The surface this antibody covers on its target, a UBP-type domain-containing protein, is a mix of loop and helix. A proline-rich loop dotted with acidic residues leads into a short helix, and beside them lie a histidine from a strand and one side of a second helix.

Target sequence: MKQCTHTDALPHPEPDPLSDTCPECLAAGSHPVQLRMCLECGHVGCCDSSPMRHATAHHKESGHPIMRTFEAGETWRWCFVDHVLV

The binder is an antibody Fv, and the series starts from this design: VH: QVQLQQWGAGLLKPSETLSLTCAVYGGSSSTSRYSWIRQPPGKGLEWIGEISRKGRPNYNPSLKSRVTMSVDTSKNQFSLKVSSVTAADTAVYFCARFDRSYPEDDVWGKGTTVTVSS VL: QSVLTQPPSASGTPGQRVSISCSGSSSKLAKLLVWWYQQLPGTAPKLLIFYDAERPSGVPDRFSGSKSGTSASLAISGLRSEDEADYYCAAYEYSRPAAVFGTGTKVTVL

Structure prediction before any mutation:
């Protein structure tokens, strides 16, 4: 089982969210299904079940490896590089 | 209406530290970012940095070694310091509040002219 | 450092259409939202366009923004003398992170 090390370099405390929702969805007239927050910079983007998948697009543009859920009552994190929950 | 009022010393000698303060009047949100932008005479806008309400700063990499920003939430103020100034730091300095969730609500101060003597 | 490049100047006569380009040195602009600001002489910048193409309340519809590929554009139709100003694009580069302003365009009305 591969262990993810990308959490070692994350800022502490985690960044403040840059927005309350996905601004790229707002600009495009699209609607997020669920939201994710980048743990490197605070970008808030729509999940991959959304039409435009802005959280994944953010990872591809920025190289930032780790996001977390931005939904109330959820506590999981995801590594885009290793494709595992962390 | 949200308004920004800025102040600080406008005339400095080389090697001194520039210190500016900006007060925020009116509401703000948790996603607001408080920024400083400067404009040398006859030139364009240069982003210096931003700070969140929780005090987490991001600085322009070209200035990062000389720049410090801080926030005082009890006074609704944020501040800029630029150390070791030279004539190249002569500019109008603007404070601004930006919010990526509510971009129509961005607000700019009127600017403070800072001159670094030779 | 990332740079958003604009032409240094643009001009037209009253009633003409003027367009100002904004392009990134790394071609990342396609993935980033773009803002446009107008700066009248002696004043702070004023927001004209956000989210690539949206106008704030109170901004006339003769100002329009667009983005195609790696380049953004501001167009001013029906050019008026009061449009003589400096214009800046801006974006937020998450990889730094940092905001960046374009190099600026001085619009002259002839």
């Amino acid at each position: 089982m591969k262990q993810c090390t990308h959490t070692d370099a994350l800022p502490h405390p985690e960044p403040d969210p840059l927005s309350d929702t996905c601004p790229e969805c707002l600009a495009a007239g699209s609607h997020p299904v669920q939201l994710r927050m980048c743990l490197e910079c605070g970008h808030v983007g729509c999940c991959d079940s959304s039409p435009m998948r802005h959280a994944t697009a953010h990872h591809k543009e920025s190289g930032h490896p780790i996001m977390r859920t931005f939904e109330a009552g959820e506590t999981w994190r995801w590594c885009f590089v290793d494709h595992v929950l962390v | 209406q949200v308004q920004l009022q800025q102040w600080g010393a406008g005339l400095l000698k080389p090697s001194e530290t520039l210190s500016l303060t900006c007060a925020v009047y009116g509401g703000s949100s948790s996603t607001s970012r408080y920024s400083w932008i400067r404009q040398p005479p006859g030139k364009g806008l240069e982003w210096i940095g931003e700070i969140s309400r929780k005090g987490r700063p991001n600085y322009n990499p070209s200035l990062k070694s000389r720049v410090t920003m801080s926030v005082d939430t009890s006074k609704n103020q944020f501040s800029l310091k630029v150390s070791s100034v030279t004539a190249a730091d002569t500019a109008v300095y603007f404070c601004a509040r930006f919010d990526r969730s509510y971009p129509e609500d961005d607000v700019w101060g009127k600017g403070t002219t800072v001159t670094v003597s030779s | 450092q990332s740079v958003l490049t604009q032409p240094p100047s643009a001009s037209g006569t009253p009633g003409q259409r003027v367009s100002i380009s904004c392009s990134g040195s790394s071609s990342k602009l396609a993935k980033l939202l773009v803002w446009w600001y107008q700066q009248l002489p002696g004043t702070a910048p004023k927001l004209l366009i956000f989210y690539d193409a949206e106008r704030p309340s109170g901004v006339p519809d003769r100002f329009s923004g667009s983005k195609s590929g790696t380049s953004a554009s501001l167009a001013i139709s029906g050019l008026r003398s009061e449009d003589e100003a400096d214009y800046y694009c801006a974006a937020y580069e998450y990889s730094r992170p940092a905001a960046v302003f374009g190099t600026g365009t001085k619009v002259t009305v002839l």

Every structure and outcome here is a computational prediction, untested by experiment. Binder residues carry the prefix VH or VL, while unprefixed residues belong to the target. Numbering runs sequentially along each chain rather than following an antibody scheme. Each mutant is built on, and compared with, the best design so far, called the parent.

At the start, VH lies along the target's loop from P13 to D20, and VL covers the two helices. The chains meet around L18.

The first mutant is VL Y94G, in CDR-L3, and the predicted verdict is greatly reduced binding. In the parent, this tyrosine rests against L18, H43 and H58, spanning a loop, a strand and a helix. Glycine removes the ring and makes the backbone more flexible, and the mutant cannot be placed reliably on the target. The tyrosine probably serves as an anchor, and it stays.

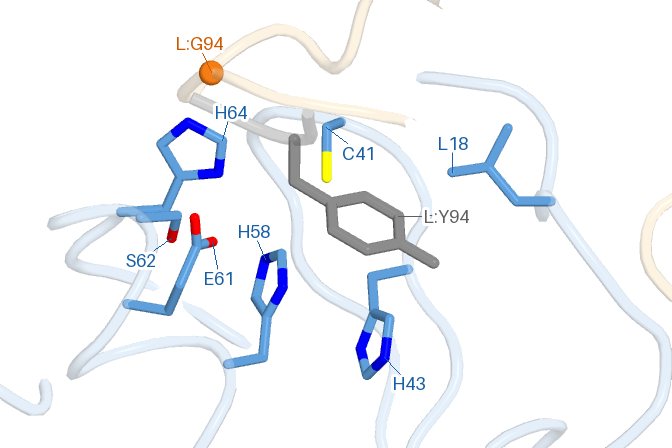
VL Y94G laid onto the parent's pose near L18, H43 and H58, with the old side chain gray, the new residue orange and the target's residues blue. Each close-up shows one of several predicted models, with close polar atoms joined by dashes; some don't hold up in repeat predictions, and the text doesn't count them.

The CDR-H1 trio VH S30D, VH T31S and VH R33K appears to impair binding severely in the prediction. VH S30 has no steady contact, but VH T31 touches L18 and S19, and VH R33 also leans on L18. The latter two swaps look conservative, yet they remove a methyl group and a flat guanidinium group, both useful for packing. No dependable pose emerges to show which change matters, and all three are dropped.

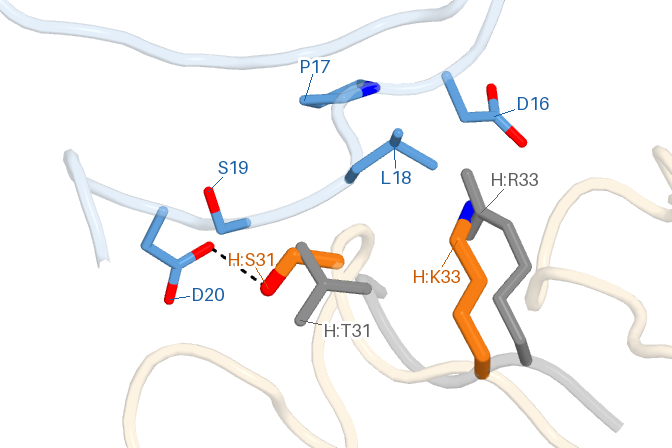
VH T31S and VH R33K beside the target stretch from D16 to D20.

Predicted affinity for the mutant with VH R56E and VL L32K goes down sharply. VH R56, in CDR-H2, donates a hydrogen bond to the backbone of P13 and lies against P15, whereas VL L32 has no lasting contact. Glutamate cannot donate that bond and brings negative charge to an acidic loop. That is a plausible cause, though the mutant's placement is uncertain and the VL change may contribute.

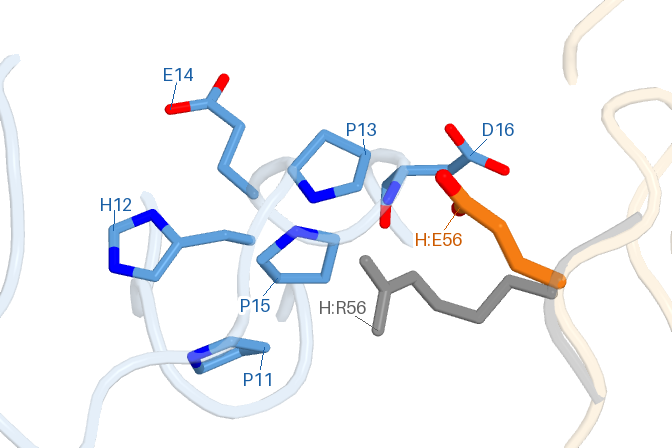
VH R56E overlaid on the parent's pose, with target residues P11 to D16.

With VH R56G and VL Y51R, the modelled complex is likely far looser than the parent's. Glycine gives up the arginine's hold on P13 and P15. Meanwhile, CDR-L2 trades a ring that covers P23, L26 and A27 for a charged side chain, seemingly a poor match for that nonpolar patch. Two sites are disturbed at once, and no clear binding mode remains.

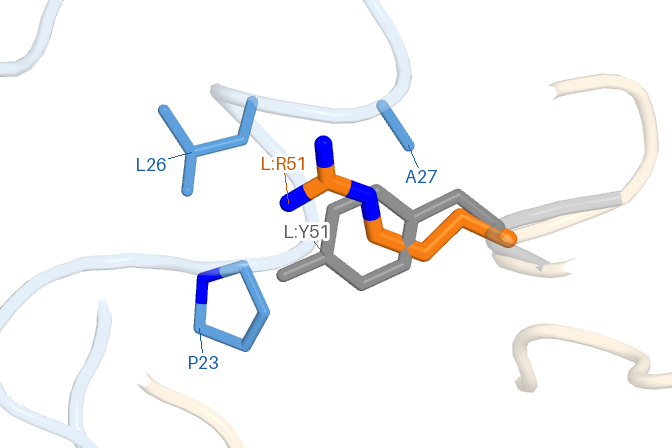
VL Y51R set onto the parent's pose next to P23, L26 and A27.

The mutant combining VH S30A, VH R33K and VH R56S is predicted to bind much less strongly than the parent. Both arginines are gone, one from L18 and the other from P13 and P15. Lysine keeps the charge but changes the shape, and serine is probably too short to reach the target's backbone. Without a trustworthy pose, the blame cannot be divided.

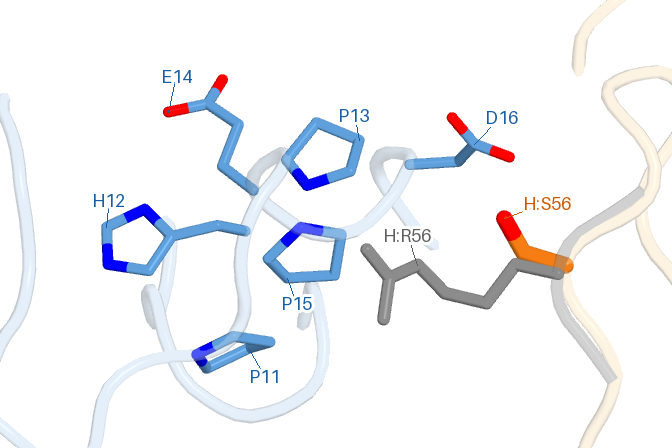
VH R56S placed on the parent's pose, facing the loop around P13 and P15.

As a result of VL L32I, VL L33Y and VL S95D, much of the predicted affinity is lost. In the parent, VL L33 of CDR-L1 sits against P23 and E24, and VL S95 of CDR-L3 touches S62. Tyrosine may crowd the first site, and aspartate may be repelled by E61 next to the second. Both ideas are tentative, since the mutant's position is unresolved.

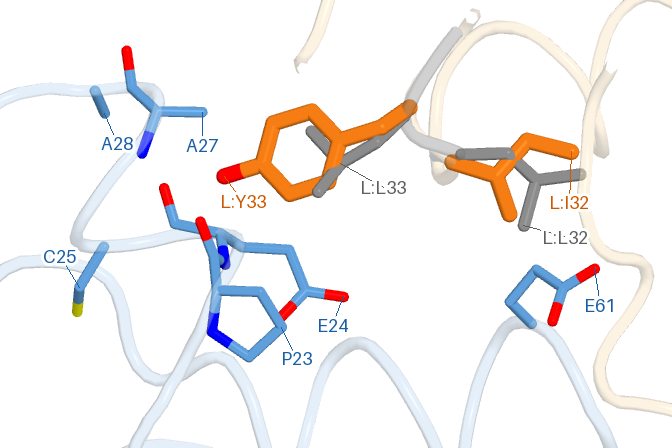
VL L33Y and VL L32I on the parent's pose, with P23, E24, A27 and E61.

For VH T31Y, VL Y51L and VL Y94E together, the computed verdict is much weaker binding. A bulky ring replaces the threonine beside L18 and S19, while the rings on the P23 helix and on H43 and H58 disappear. Burying glutamate against L18 would probably be costly, but there is no credible complex in which to check. The starting design remains the parent.

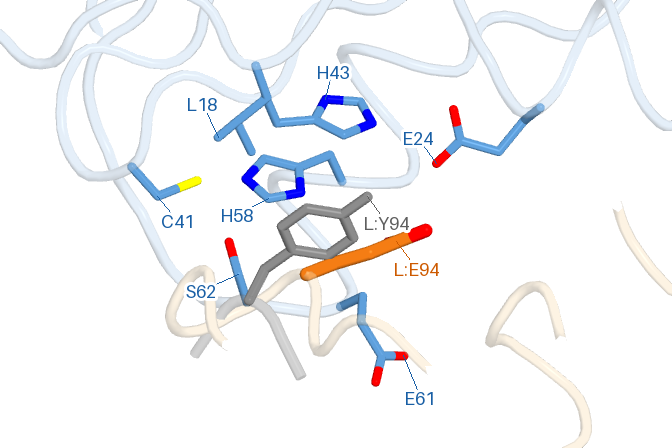
VL Y94E among target residues including L18, C41, H43 and H58.

Combining VH R100H and VH S101F in CDR-H3 with VL Y94W appears to weaken modelled binding greatly. The parent's VH R100 touches L18, and VH S101 fits against S19 while hydrogen bonding to the backbone of D20. Phenylalanine has no hydroxyl to offer there, and tryptophan may be too wide for the site of VL Y94. The fit is too uncertain to single out any one mutation.

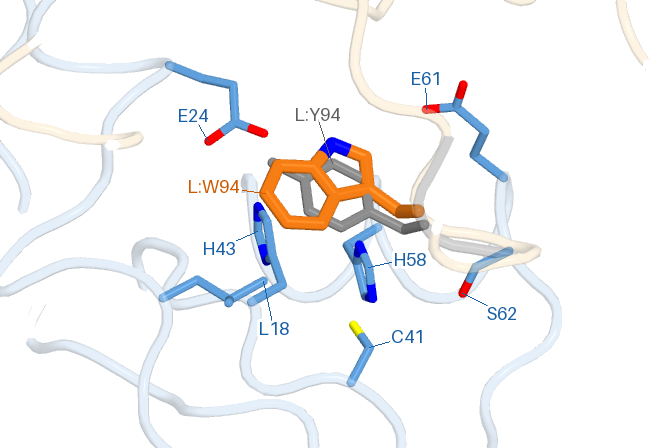
VL Y94W with L18, H43, H58 and neighboring target residues.

Predicted affinity falls steeply with VH S30N, VL L33Y and VL E54D. Of the three original residues, only VL L33 has steady partners, P23 and E24. Both mutants with tyrosine there lack a settled pose, which suggests limited room against the helix, although neither tests that swap alone.

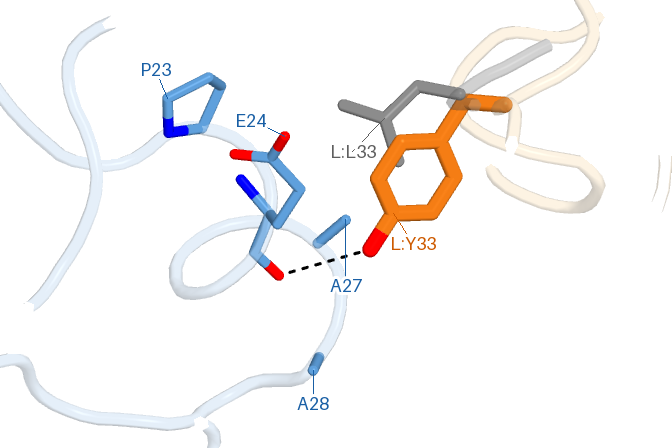
VL L33Y beside P23, E24, A27 and A28.

The computed complex bearing VH R100Y and VL Y92V is likely much looser than the parent's. VH R100 lies against L18, which VL Y92 in CDR-L3 only grazes. Those contacts do not explain so large a drop, and the mutant gives no reliable structure to inspect.

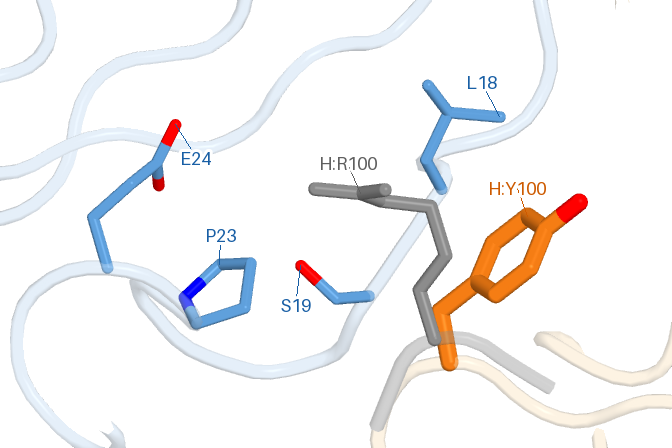
VH R100Y near L18, S19, P23 and E24.

With VH R56S and VL Y94H, the antibody is expected to bind far less strongly than the parent. The arginine that reaches P13 and P15 is cut short, and the tyrosine on L18, H43 and H58 becomes a smaller, more polar ring. Either change could account for the poorly defined complex.

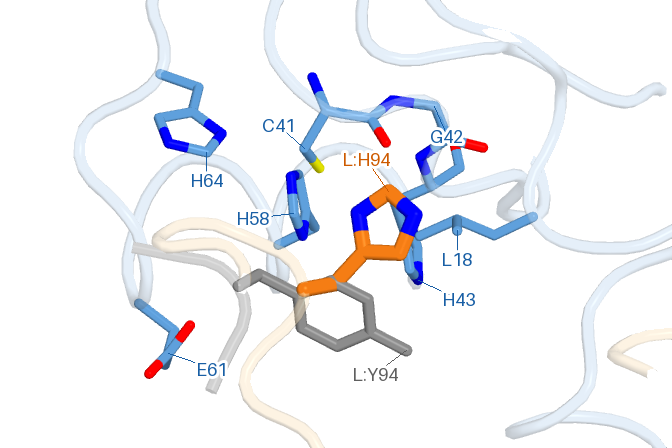
VL Y94H superimposed on the parent's pose near L18, C41, H43 and H58.

VH R56S on its own costs a great deal of predicted affinity. With nothing else changed, removing the arginine from P13 and P15 is enough to leave the pose in doubt. Its length and hydrogen bond donors seem to be what this loop needs, which fits the results with glutamate and glycine too. The parent is still the starting design.

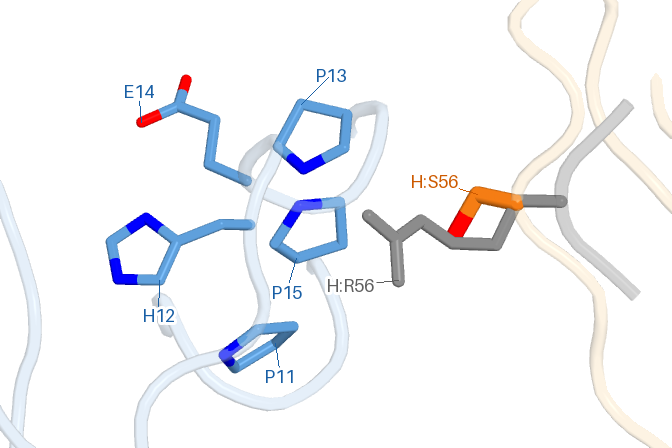
VH R56S alongside target residues P11 to P15.

The predicted verdict on VH R100F is improved binding. Where arginine touches only L18, phenylalanine contacts both L18 and P23, and a nonpolar ring plausibly suits those two hydrophobic side chains. Histidine and tyrosine at this position appeared in much poorer mutants, but they are more polar and came with other mutations, so either factor could explain the difference. VH R100F is carried into the new parent.

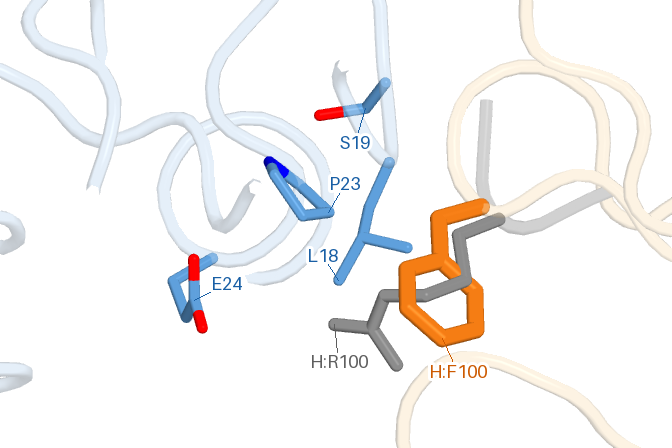
VH R100F with L18, S19, P23 and E24.

Adding VH K54S and VL E54K appears to improve predicted binding. In CDR-H2, the lysine forms a salt bridge with D16 in the starting design but merely rests against it in the current parent. Serine makes a hydrogen bond to D16 instead. In CDR-L2, the glutamate has no steady partner, whereas the new lysine reaches A27, and its charge may also suit this acidic target. The two effects cannot be separated, and both mutations are kept.

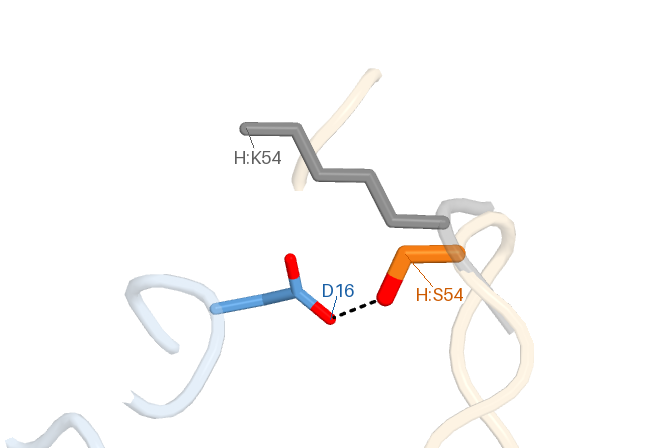
VH K54S next to the target's D16.

Predicted affinity goes up with VL K31S, VL P97R and VL A99Q. In CDR-L3, proline only brushes C41, while arginine settles against it and grips E40 through both a salt bridge and a hydrogen bond to its backbone. VL S31 touches E61 as the lysine did, and VL position 99 has no steady contact before or after. Elsewhere, VL K28 gains a salt bridge with E61, and VH R56 adds a hydrogen bond to the backbone of E14. The new arginine is an appealing explanation, but it is not tested alone. All three mutations are carried forward.

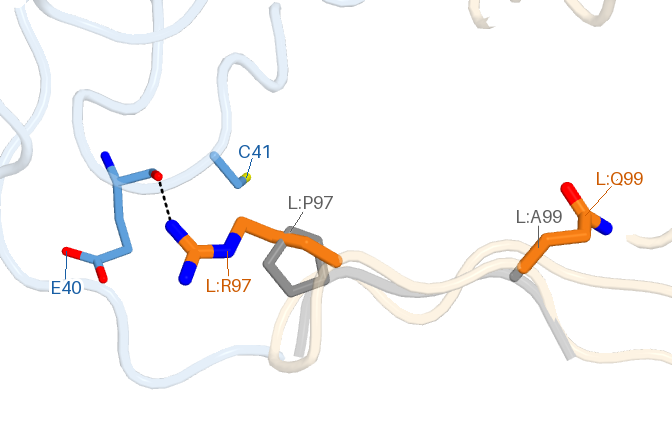
VL P97R and VL A99Q, with target residues E40 and C41.

That mutant is the best of the series and is predicted to bind far better than the starting design. It carries VH K54S, VH R100F, VL K31S, VL E54K, VL P97R and VL A99Q.

Final sequences: VH: QVQLQQWGAGLLKPSETLSLTCAVYGGSSSTSRYSWIRQPPGKGLEWIGEISRSGRPNYNPSLKSRVTMSVDTSKNQFSLKVSSVTAADTAVYFCARFDFSYPEDDVWGKGTTVTVSS VL: QSVLTQPPSASGTPGQRVSISCSGSSSKLASLLVWWYQQLPGTAPKLLIFYDAKRPSGVPDRFSGSKSGTSASLAISGLRSEDEADYYCAAYEYSRRAQVFGTGTKVTVL

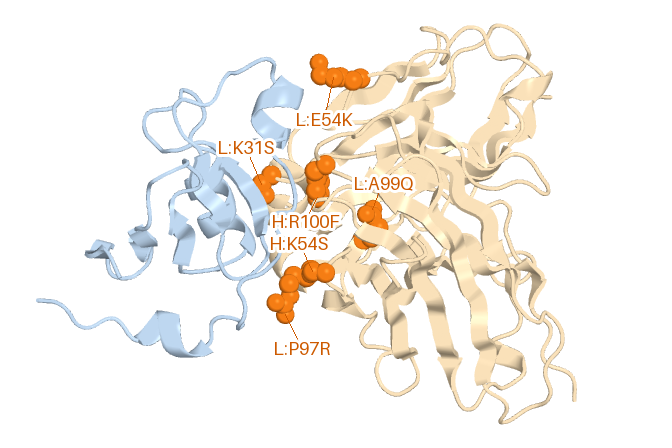
The whole final complex, with the target pale blue, the binder pale orange and side chains that differ from the start as orange spheres.

What does this target want from a binder? At the center, the predictions favor close, largely nonpolar packing: phenylalanine at VH 100 across L18 and P23, and tyrosine at VL 94 against L18, C41, H43 and H58. VH T31 and VH R33 add to the cover on L18, while VL L33 and VL Y51 lie on the helix from P23 to A27, with VL K54 beside A27.

Around that center, they favor hydrogen bond donors and well-placed positive charges. A long arginine at VH 56 reaches the backbone of P13 and E14. Small serines at VH 52 and VH 54 bond to D16, and VH S101 bonds to the backbone of D20. VL R97 and VL K28 pair with E40 and E61, respectively.

The clearest things to avoid are shortening VH R56 and stripping the ring from VL Y94, since each alone causes a large predicted loss. On the weaker evidence of combined mutations, the predictions also disfavor new acidic residues facing this already acidic surface, extra bulk at VL 33, and replacing the tyrosine at VL 51.